# Mutating a minibinder against a Corynebacterium DUF306 protein

The target is a DUF306 domain-containing protein from Corynebacterium.

Target sequence: MLSLLLLLPGCGIISGGRNEALDGTWRFQDFGASAGPSSGNPGLIVTMTLDAGDVSGSTGVNSYQGTYTWKANGFFKFDELAVTERGGAPAAMVFERRFLDSIEDVRSYELVDTKLRLGDGDGGELLVFAPVP

Starting minibinder: MTVEETAREFFERVEPFEIDGERGLLLTTAAEATPATVRAALRRAAEILAASPEYDRARLRIDGPDYSIRLFRRRPRR

Here is the predicted structure of the unmutated complex.
Amino acid sequence: MLSLLLLLPGCGIISGGRNEALDGTWRFQDFGASAGPSSGNPGLIVTMTLDAGDVSGSTGVNSYQGTYTWKANGFFKFDELAVTERGGAPAAMVFERRFLDSIEDVRSYELVDTKLRLGDGDGGELLVFAPVP
Amino acid sequence: MTVEETAREFFERVEPFEIDGERGLLLTTAAEATPATVRAALRRAAEILAASPEYDRARLRIDGPDYSIRLFRRRPRR
């Protein structure tokens, strides 16, 4: 057993910069428990790509781009986003509004069981994403 | 460099707008709206937002073969 001590020192300097565990494309899976169970519409692909402080993706209807800040202590916050203004079916537009409102409220992140879980910083979970291979 | 000067490095026209109590800058270009040009314009708008605290949202509208971007001036919170 063992041993997994991967302990390499220097972990206190991992604040800011690139976080390779966050980098990649994520597919929205569900809103967090505080928002109740809600999945994307059938056939609607909602994504988020993180790359060294840049974020981009799709709400299912619109594309978005922006930046984010993270810290090793679990802090995560999106900066202001640029978003396209395409229209979609009413249910898709309701989903988009909730998704983007949740994004504005994110203050924490956690990587658990390969999922990216974004929270409000006070223990409430807002968004859950699964990795895209 | 001002936000207007920065925006003109990429967009051909930068004009003020005021609609429904919202104010800001309307950015337009002759470039046709394709997935690639829209992605590039959205990225440039996001970069302007990150560097310019007086604006807090950017919205890109596609209108037929063309697109435009509205940068919204941040409203005071009270």

All structures and binding effects here come from computation rather than measurement.

## Trial 1: p.Arg59Phe

Arg59, on the binder's third strand, lies against target Val83 and Glu85. Replacing it with phenylalanine is predicted to be very harmful, so the starting sequence remains the working design. No reliable bound arrangement emerges. A rigid, uncharged ring is probably a poor substitute for arginine, which offers both a flexible hydrocarbon stem for the valine and a positive tip for the glutamate.

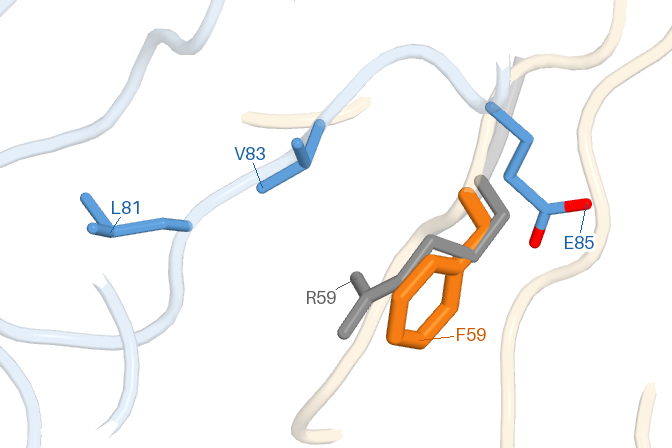
Binder p.Arg59Phe, with the old side chain in gray, the new one in orange, and target Leu81, Val83 and Glu85 in blue. Dashes in these pictures mark polar contacts in a single prediction; the text counts only contacts that most of the models share.

## Trial 2: p.Ala50Phe

Phenylalanine replaces Ala50, which grazes target Thr67 from the binder's second helix. Predicted affinity is lower, and alanine stays. The ring reaches target Asp79, but a hydrophobic group may shield that carboxylate from water without offering it a polar partner.

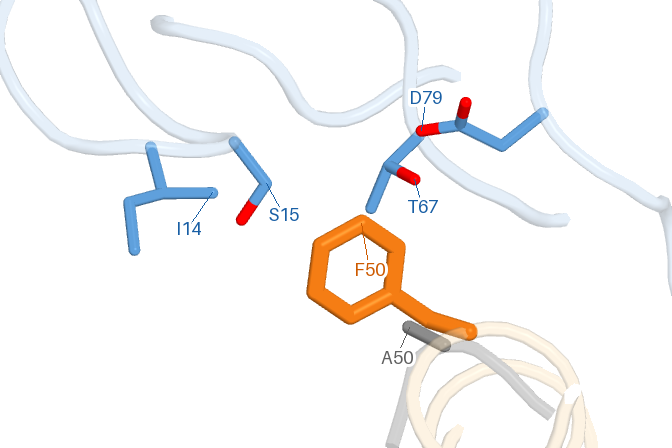
Binder p.Ala50Phe with target Ile14, Ser15, Thr67 and Asp79.

## Trial 3: p.Asp56Arg

Binder Asp56, on the third strand, rests against target Glu80, and arginine reverses its charge. The mutation is predicted to be harmless but brings no gain and is not kept. Arg56 only brushes Glu80, so the opposite charges yield no salt bridge.

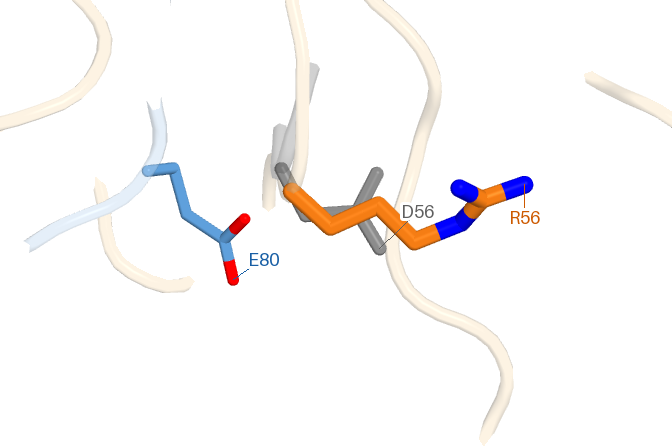
Binder p.Asp56Arg beside target Glu80.

## Trial 4: p.Arg39Phe and p.Arg70Met

Two binder arginines change: Arg39 in the second helix has no stable target contact, while Arg70 on the fourth strand forms a salt bridge with target Glu85. The variant is expected to be a much weaker binder and is discarded. Its position on the target is uncertain. Methionine cannot maintain the salt bridge, a plausible cause, although Phe39 may contribute.

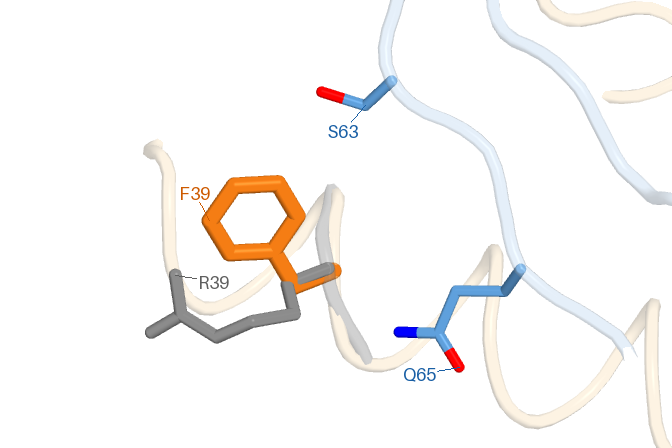
Binder p.Arg39Phe with target Ser63 and Gln65, the variant overlaid on the earlier design's pose.

## Trial 5: p.Asp56Asn and p.Leu60Pro

Both mutations fall on the binder's third strand, where Asp56 touches target Glu80. Leu60 contacts target Thr84 and makes backbone hydrogen bonds with Val83 and Glu85. The modelled interface deteriorates severely, and neither change is kept. No dependable complex is predicted. Proline is the likelier culprit, because it lacks the amide hydrogen used in strand pairing.

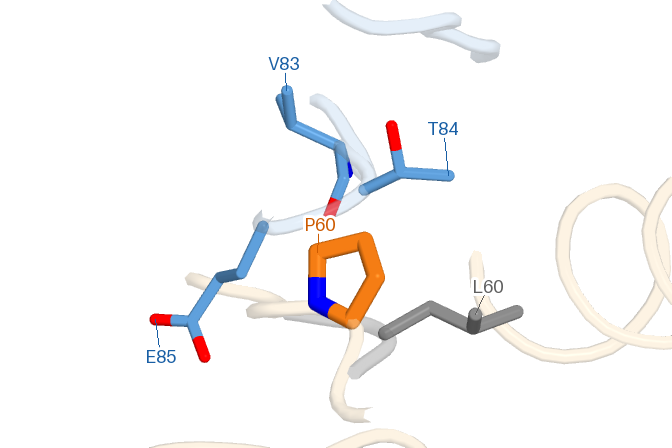
Binder p.Leu60Pro with target Val83, Thr84 and Glu85, the variant placed in the earlier design's pose.

## Trial 6: p.Asp56Glu

Glutamate lengthens binder Asp56, next to target Glu80, while preserving its charge. Predicted affinity is essentially unchanged, and aspartate stays. Glu56 makes only a glancing contact with Glu80. Since either charge is tolerated, this side chain seems to contribute little.

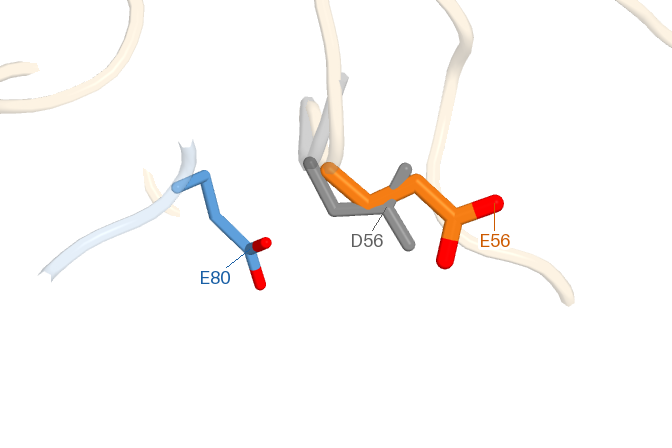
Binder p.Asp56Glu near target Glu80, with the old binder overlaid on the new pose.

## Trial 7: p.Arg43Tyr

Tyrosine replaces Arg43, which leans on target Gln65 from the binder's second helix. This is expected to reduce affinity greatly, so arginine is retained. The variant cannot be placed reliably on the target. Perhaps the stiff ring fits poorly where arginine can bend aside.

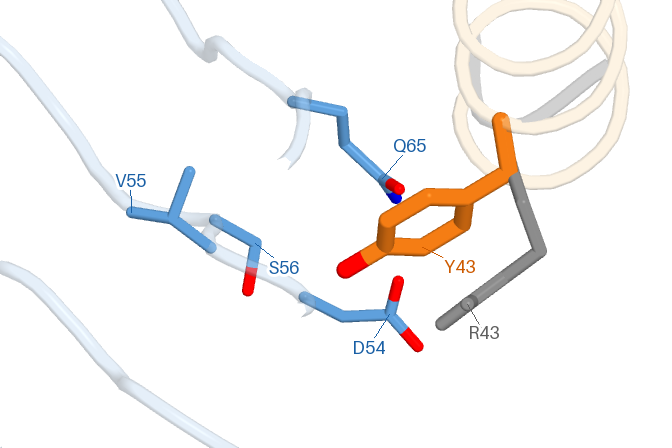
Binder p.Arg43Tyr with target Asp54, Val55, Ser56 and Gln65, the variant superimposed on the earlier design's pose.

## Trial 8: p.Arg39Thr and p.Ala58Met

Binder Arg39 has no lasting target partner, whereas Ala58, on the third strand, sits against target Ala82 and pairs its backbone with Val83. Together the mutations are predicted to be very harmful and are dropped. No convincing binding mode remains. Methionine may overfill a space suited to a methyl group and force the strands apart, though its effect is not isolated.

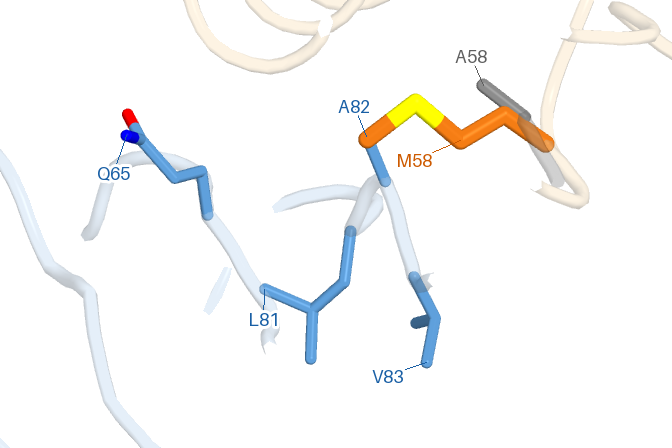
Binder p.Ala58Met with target Gln65, Leu81, Ala82 and Val83, the variant overlaid on the earlier design's pose.

## Trial 9: p.Arg39Glu and p.Leu60Ile

The binder's unengaged Arg39 becomes glutamate. Leu60, which touches target Thr84 and pairs with the backbone of Val83 and Glu85, becomes isoleucine. The modelled interface improves, and this variant becomes the working design.

Ile60 preserves those contacts, while Glu39 grazes target Ser63. Binder Asp56 and Ala58 gain backbone hydrogen bonds with target Leu81, and binder Arg43 loses contact with target Gln65. The longer strand pairing may explain the gain. Beta-branched residues such as isoleucine favor strands, but neither mutation can take sole credit.

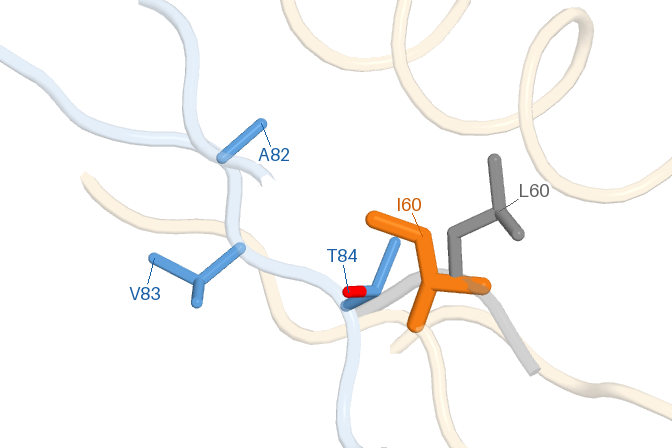
Binder p.Leu60Ile with target Ala82, Val83 and Thr84.

## Trial 10: p.Leu42Ser and p.Arg59Leu

From the binder's second helix, Leu42 spans target Ser63 to Gln65 and Ala82 to Thr84. Binder Arg59 lies along target Val83 and Glu85. With both replaced, predicted affinity is far lower, and the working design stands. The bound geometry is unresolved. Serine probably leaves a gap in the packing, while leucine offers Glu85 no complementary charge. Either loss could matter.

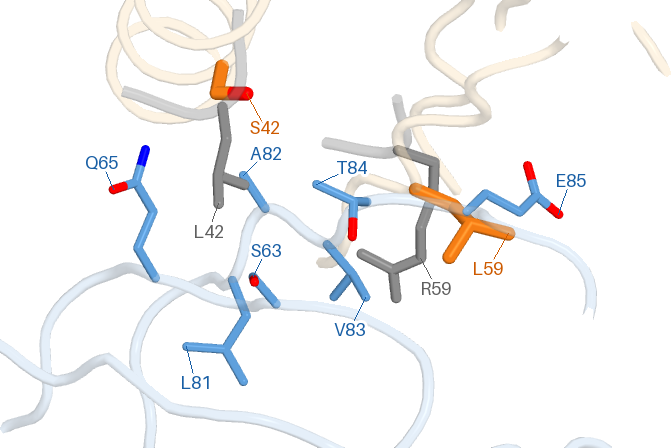
Binder p.Leu42Ser and p.Arg59Leu with target Ser63, Gln65 and Leu81 through Glu85.

## Trial 11: p.Ala50Glu and p.Asp56Glu

Binder Ala50 now brushes target Glu80, while Asp56 contacts that residue and the backbone of target Leu81. Placing glutamate at both positions is expected to reduce affinity, and the pair is rejected. Glu50 meets target Thr67 but approaches the negative target Asp54, and Glu56 only skims Glu80 and Leu81. Repulsion at position 50 is a reasonable suspect, since p.Asp56Glu alone is neutral in the starting design, but the lost backbone bond may also count.

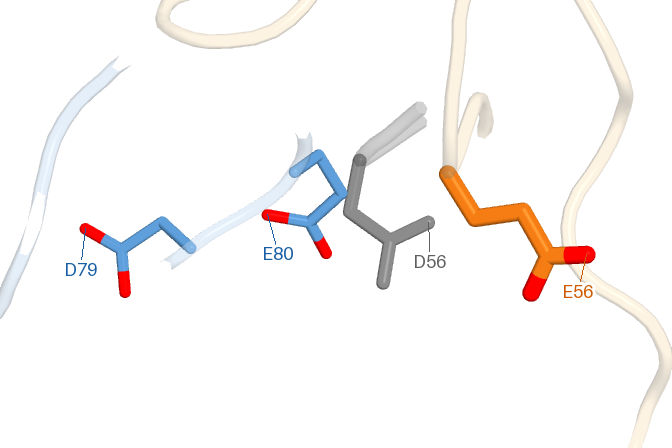
Binder p.Asp56Glu with target Asp79 and Glu80.

## Trial 12: p.Ala58Val and p.Arg75Asn

Binder Ala58 nestles against target Ala82, between backbone bonds to Leu81 and Val83. Arg75, in a binder loop, forms a salt bridge with target Glu104. The double mutant is expected to be a far weaker binder and is set aside. It has no trustworthy docked structure. Crowding by valine would agree with the methionine variant at position 58, although removing Arg75's charge is another possible cause.

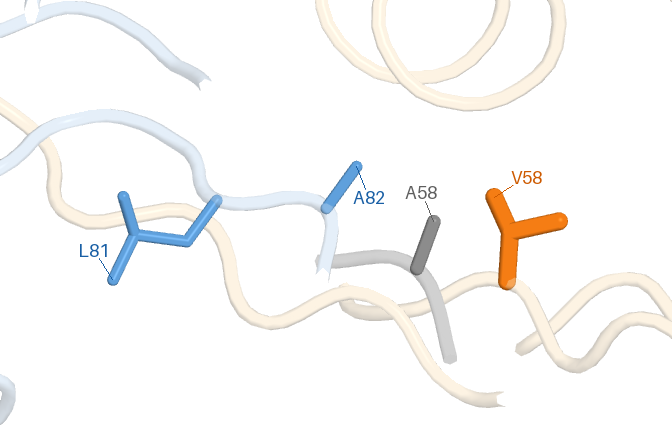
Binder p.Ala58Val with target Leu81 and Ala82, the variant placed in the earlier design's pose.

## Trial 13: p.Ala46Val

Valine replaces Ala46, which contacts target Gln65 from the binder's second helix. The mutation is predicted to be helpful and joins the working design. Val46 covers both Gln65 and target Gly66, and binder Glu39 gains a hydrogen bond to Gln65. Meanwhile, binder Leu42 releases target Tyr64, and binder Leu49 releases target Leu81 and Ala82. Glycine has no side chain, so valine probably fills space left open above Gly66.

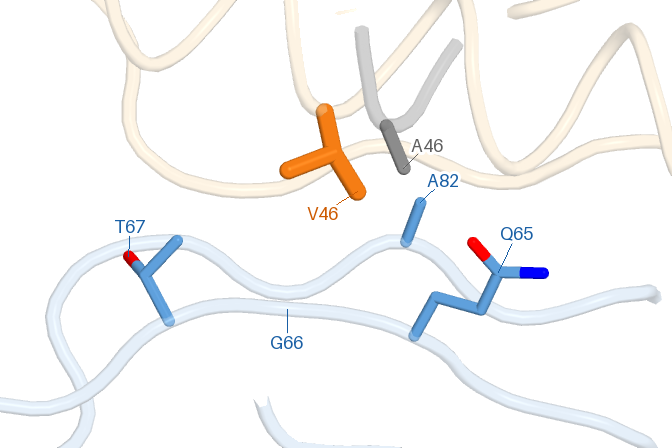
Binder p.Ala46Val with target Gln65, Gly66, Thr67 and Ala82.

## Trial 14: p.Leu42His

Histidine replaces binder Leu42, which touches target Ser63, Gln65, Ala82, Val83 and Thr84. The modelled interface deteriorates sharply, and leucine stays. His42 hydrogen bonds to Gln65 and reaches target Tyr64 but loses Ala82 and Val83, while binder Ile60 picks up Ala82. The new hydrogen bond apparently cannot repay the cost of putting a polar ring where leucine provides hydrophobic packing.

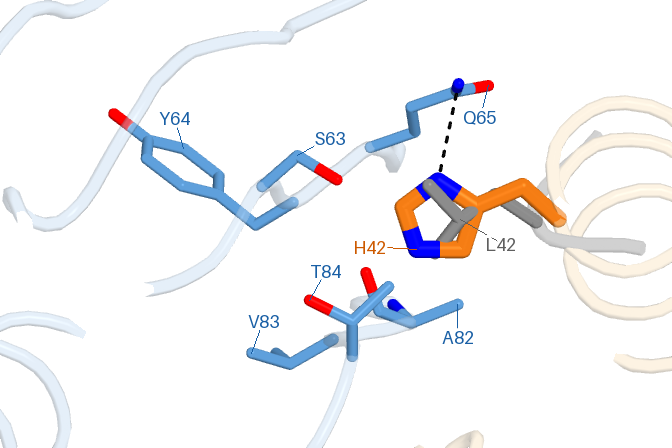
Binder p.Leu42His with target Ser63 through Gln65 and Ala82 through Thr84.

## Trial 15: p.Ala58Pro

Binder Ala58, facing target Ala82 and bonded to the backbone of Leu81 and Val83, becomes proline. Predicted affinity is much lower, and the change is rejected. No well-defined complex results. Proline removes a backbone hydrogen bond donor and adds bulk, both likely to disrupt the closely paired strands.

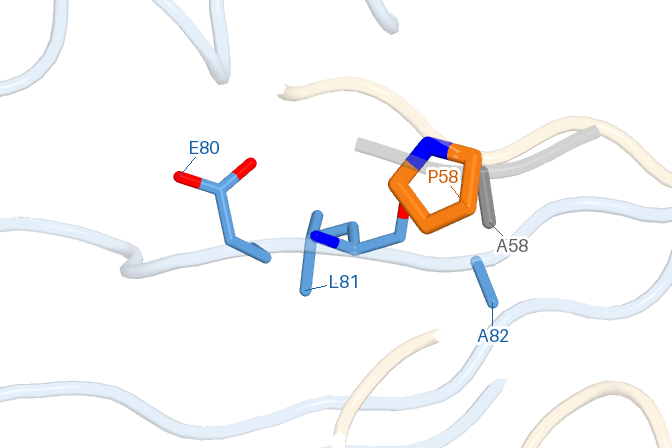
Binder p.Ala58Pro with target Glu80, Leu81 and Ala82.

## Trial 16: p.Thr6Arg and p.Phe10His

Thr6 and Phe10 belong to the binder's first helix, and neither holds a contact with the target. Changing both is expected to enhance affinity, and the working design adopts the pair. Arg6 and His10 also lack stable target partners, so contacts do not explain the gain.

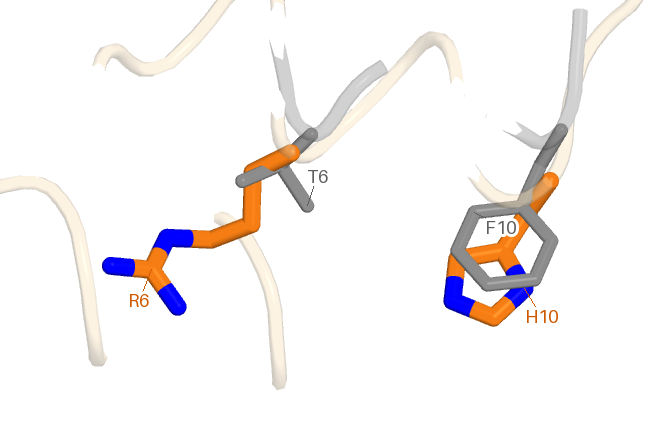
Binder p.Thr6Arg and p.Phe10His, with no target residue near enough to draw.

## Trial 17: p.Asp56Pro and p.Arg61Ser

On the binder's third strand, Asp56 pairs with the backbone of target Leu81, and Arg61 lightly touches target Glu85. The combination is predicted to be harmless, without a benefit, and is not carried forward.

Pro56 keeps the backbone bond, presumably through its carbonyl oxygen, and Ser61 hydrogen bonds to Glu85. Binder Arg57 gains contact with Leu81 and a hydrogen bond to the backbone of target Asp79. Binder Arg74 escapes the like charge of target Lys77, but binder Arg75 loses its salt bridge with target Glu104. These changes may cancel out.

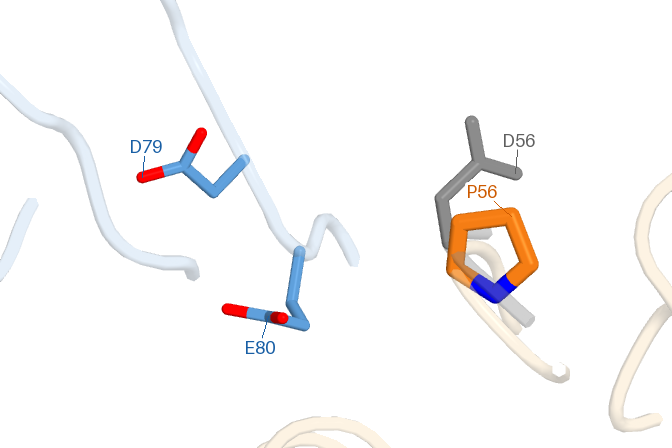
Binder p.Asp56Pro with target Asp79 and Glu80.

## Trial 18: p.Ile60Val

Valine shortens binder Ile60, which rests on target Thr84 and pairs with Val83 and Glu85. Predicted affinity holds about level, and isoleucine is retained. Val60 makes the same contacts, suggesting that a smaller beta-branched side chain is sufficient.

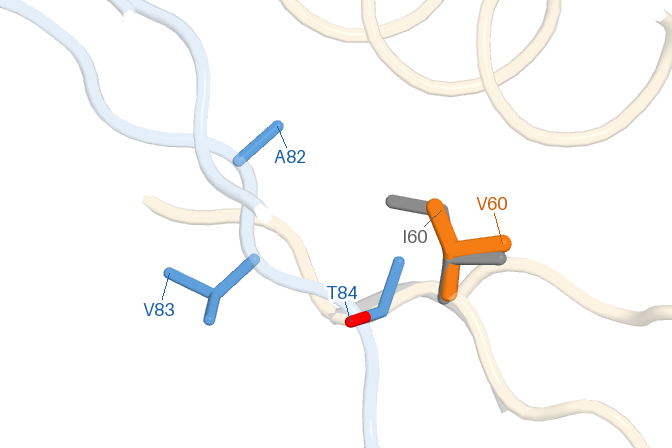
Binder p.Ile60Val with target Ala82, Val83 and Thr84.

## Trial 19: p.Tyr55Val and p.Arg59Gln

Tyr55, in a binder loop, grazes target Glu80, while binder Arg59 lies against target Val83 and Glu85. The variant is expected to be a much weaker binder and is discarded. Val55 has no stable target contact, and Gln59 scarcely reaches arginine's partners. Binder Asp56 loses its backbone bond to target Leu81, although binder Ile62 gains target Thr84 and binder Arg74 moves clear of target Lys77. Losing Arg59 is a likely cause, consistent with its other replacements, but Val55 may share responsibility.

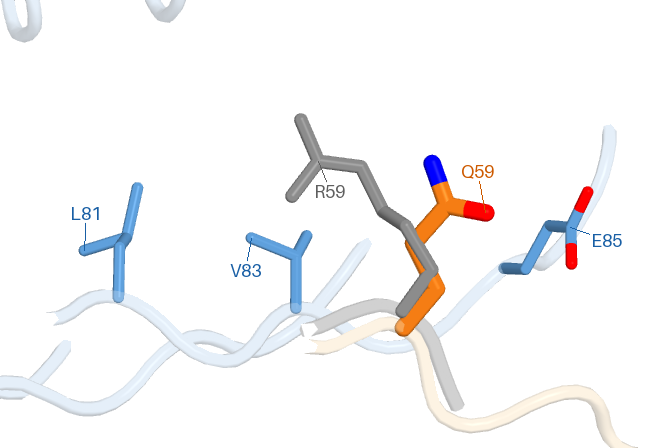
Binder p.Arg59Gln with target Leu81, Val83 and Glu85.

## The resulting design

The best design carries p.Thr6Arg, p.Phe10His, p.Arg39Glu, p.Ala46Val and p.Leu60Ile. Its interface is modelled with confidence, and its predicted affinity is far higher than that of the starting minibinder.

Final sequence: MTVEERAREHFERVEPFEIDGERGLLLTTAAEATPATVEAALRRAVEILAASPEYDRARIRIDGPDYSIRLFRRRPRR

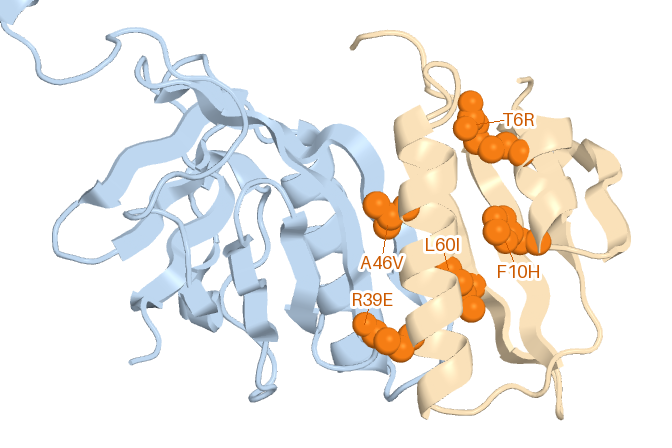
The whole final complex, with the target in pale blue, the binder in pale orange, and side chains that differ from the start as orange spheres.

## What this target wants from a binder

The predictions favor a binder strand whose positions 56, 58 and 60 pair with the backbone of target Leu81, Val83 and Glu85. Position 58 appears to need a small residue such as alanine, position 60 suits isoleucine or valine, and position 56 accepts varied side chains. Binder Arg59 and Arg70 supply positive charge around target Glu85, with the clearer evidence for Arg59. The salt bridge from binder Arg75 to target Glu104 seems replaceable by other contacts.

On the binder's second helix, the models favor hydrophobic Leu42 spanning the target's strands and Val46 over target Gln65 and Gly66. Binder Glu39 adds a hydrogen bond to Gln65, and binder Leu49 rests on target Glu80.

The predictions argue against proline at binder positions 58 and probably 60, polar residues at 42, and the aromatic replacements tried at 43, 50 and 59. Paired mutations also suggest avoiding extra bulk at 58 and negative charge near target Asp54.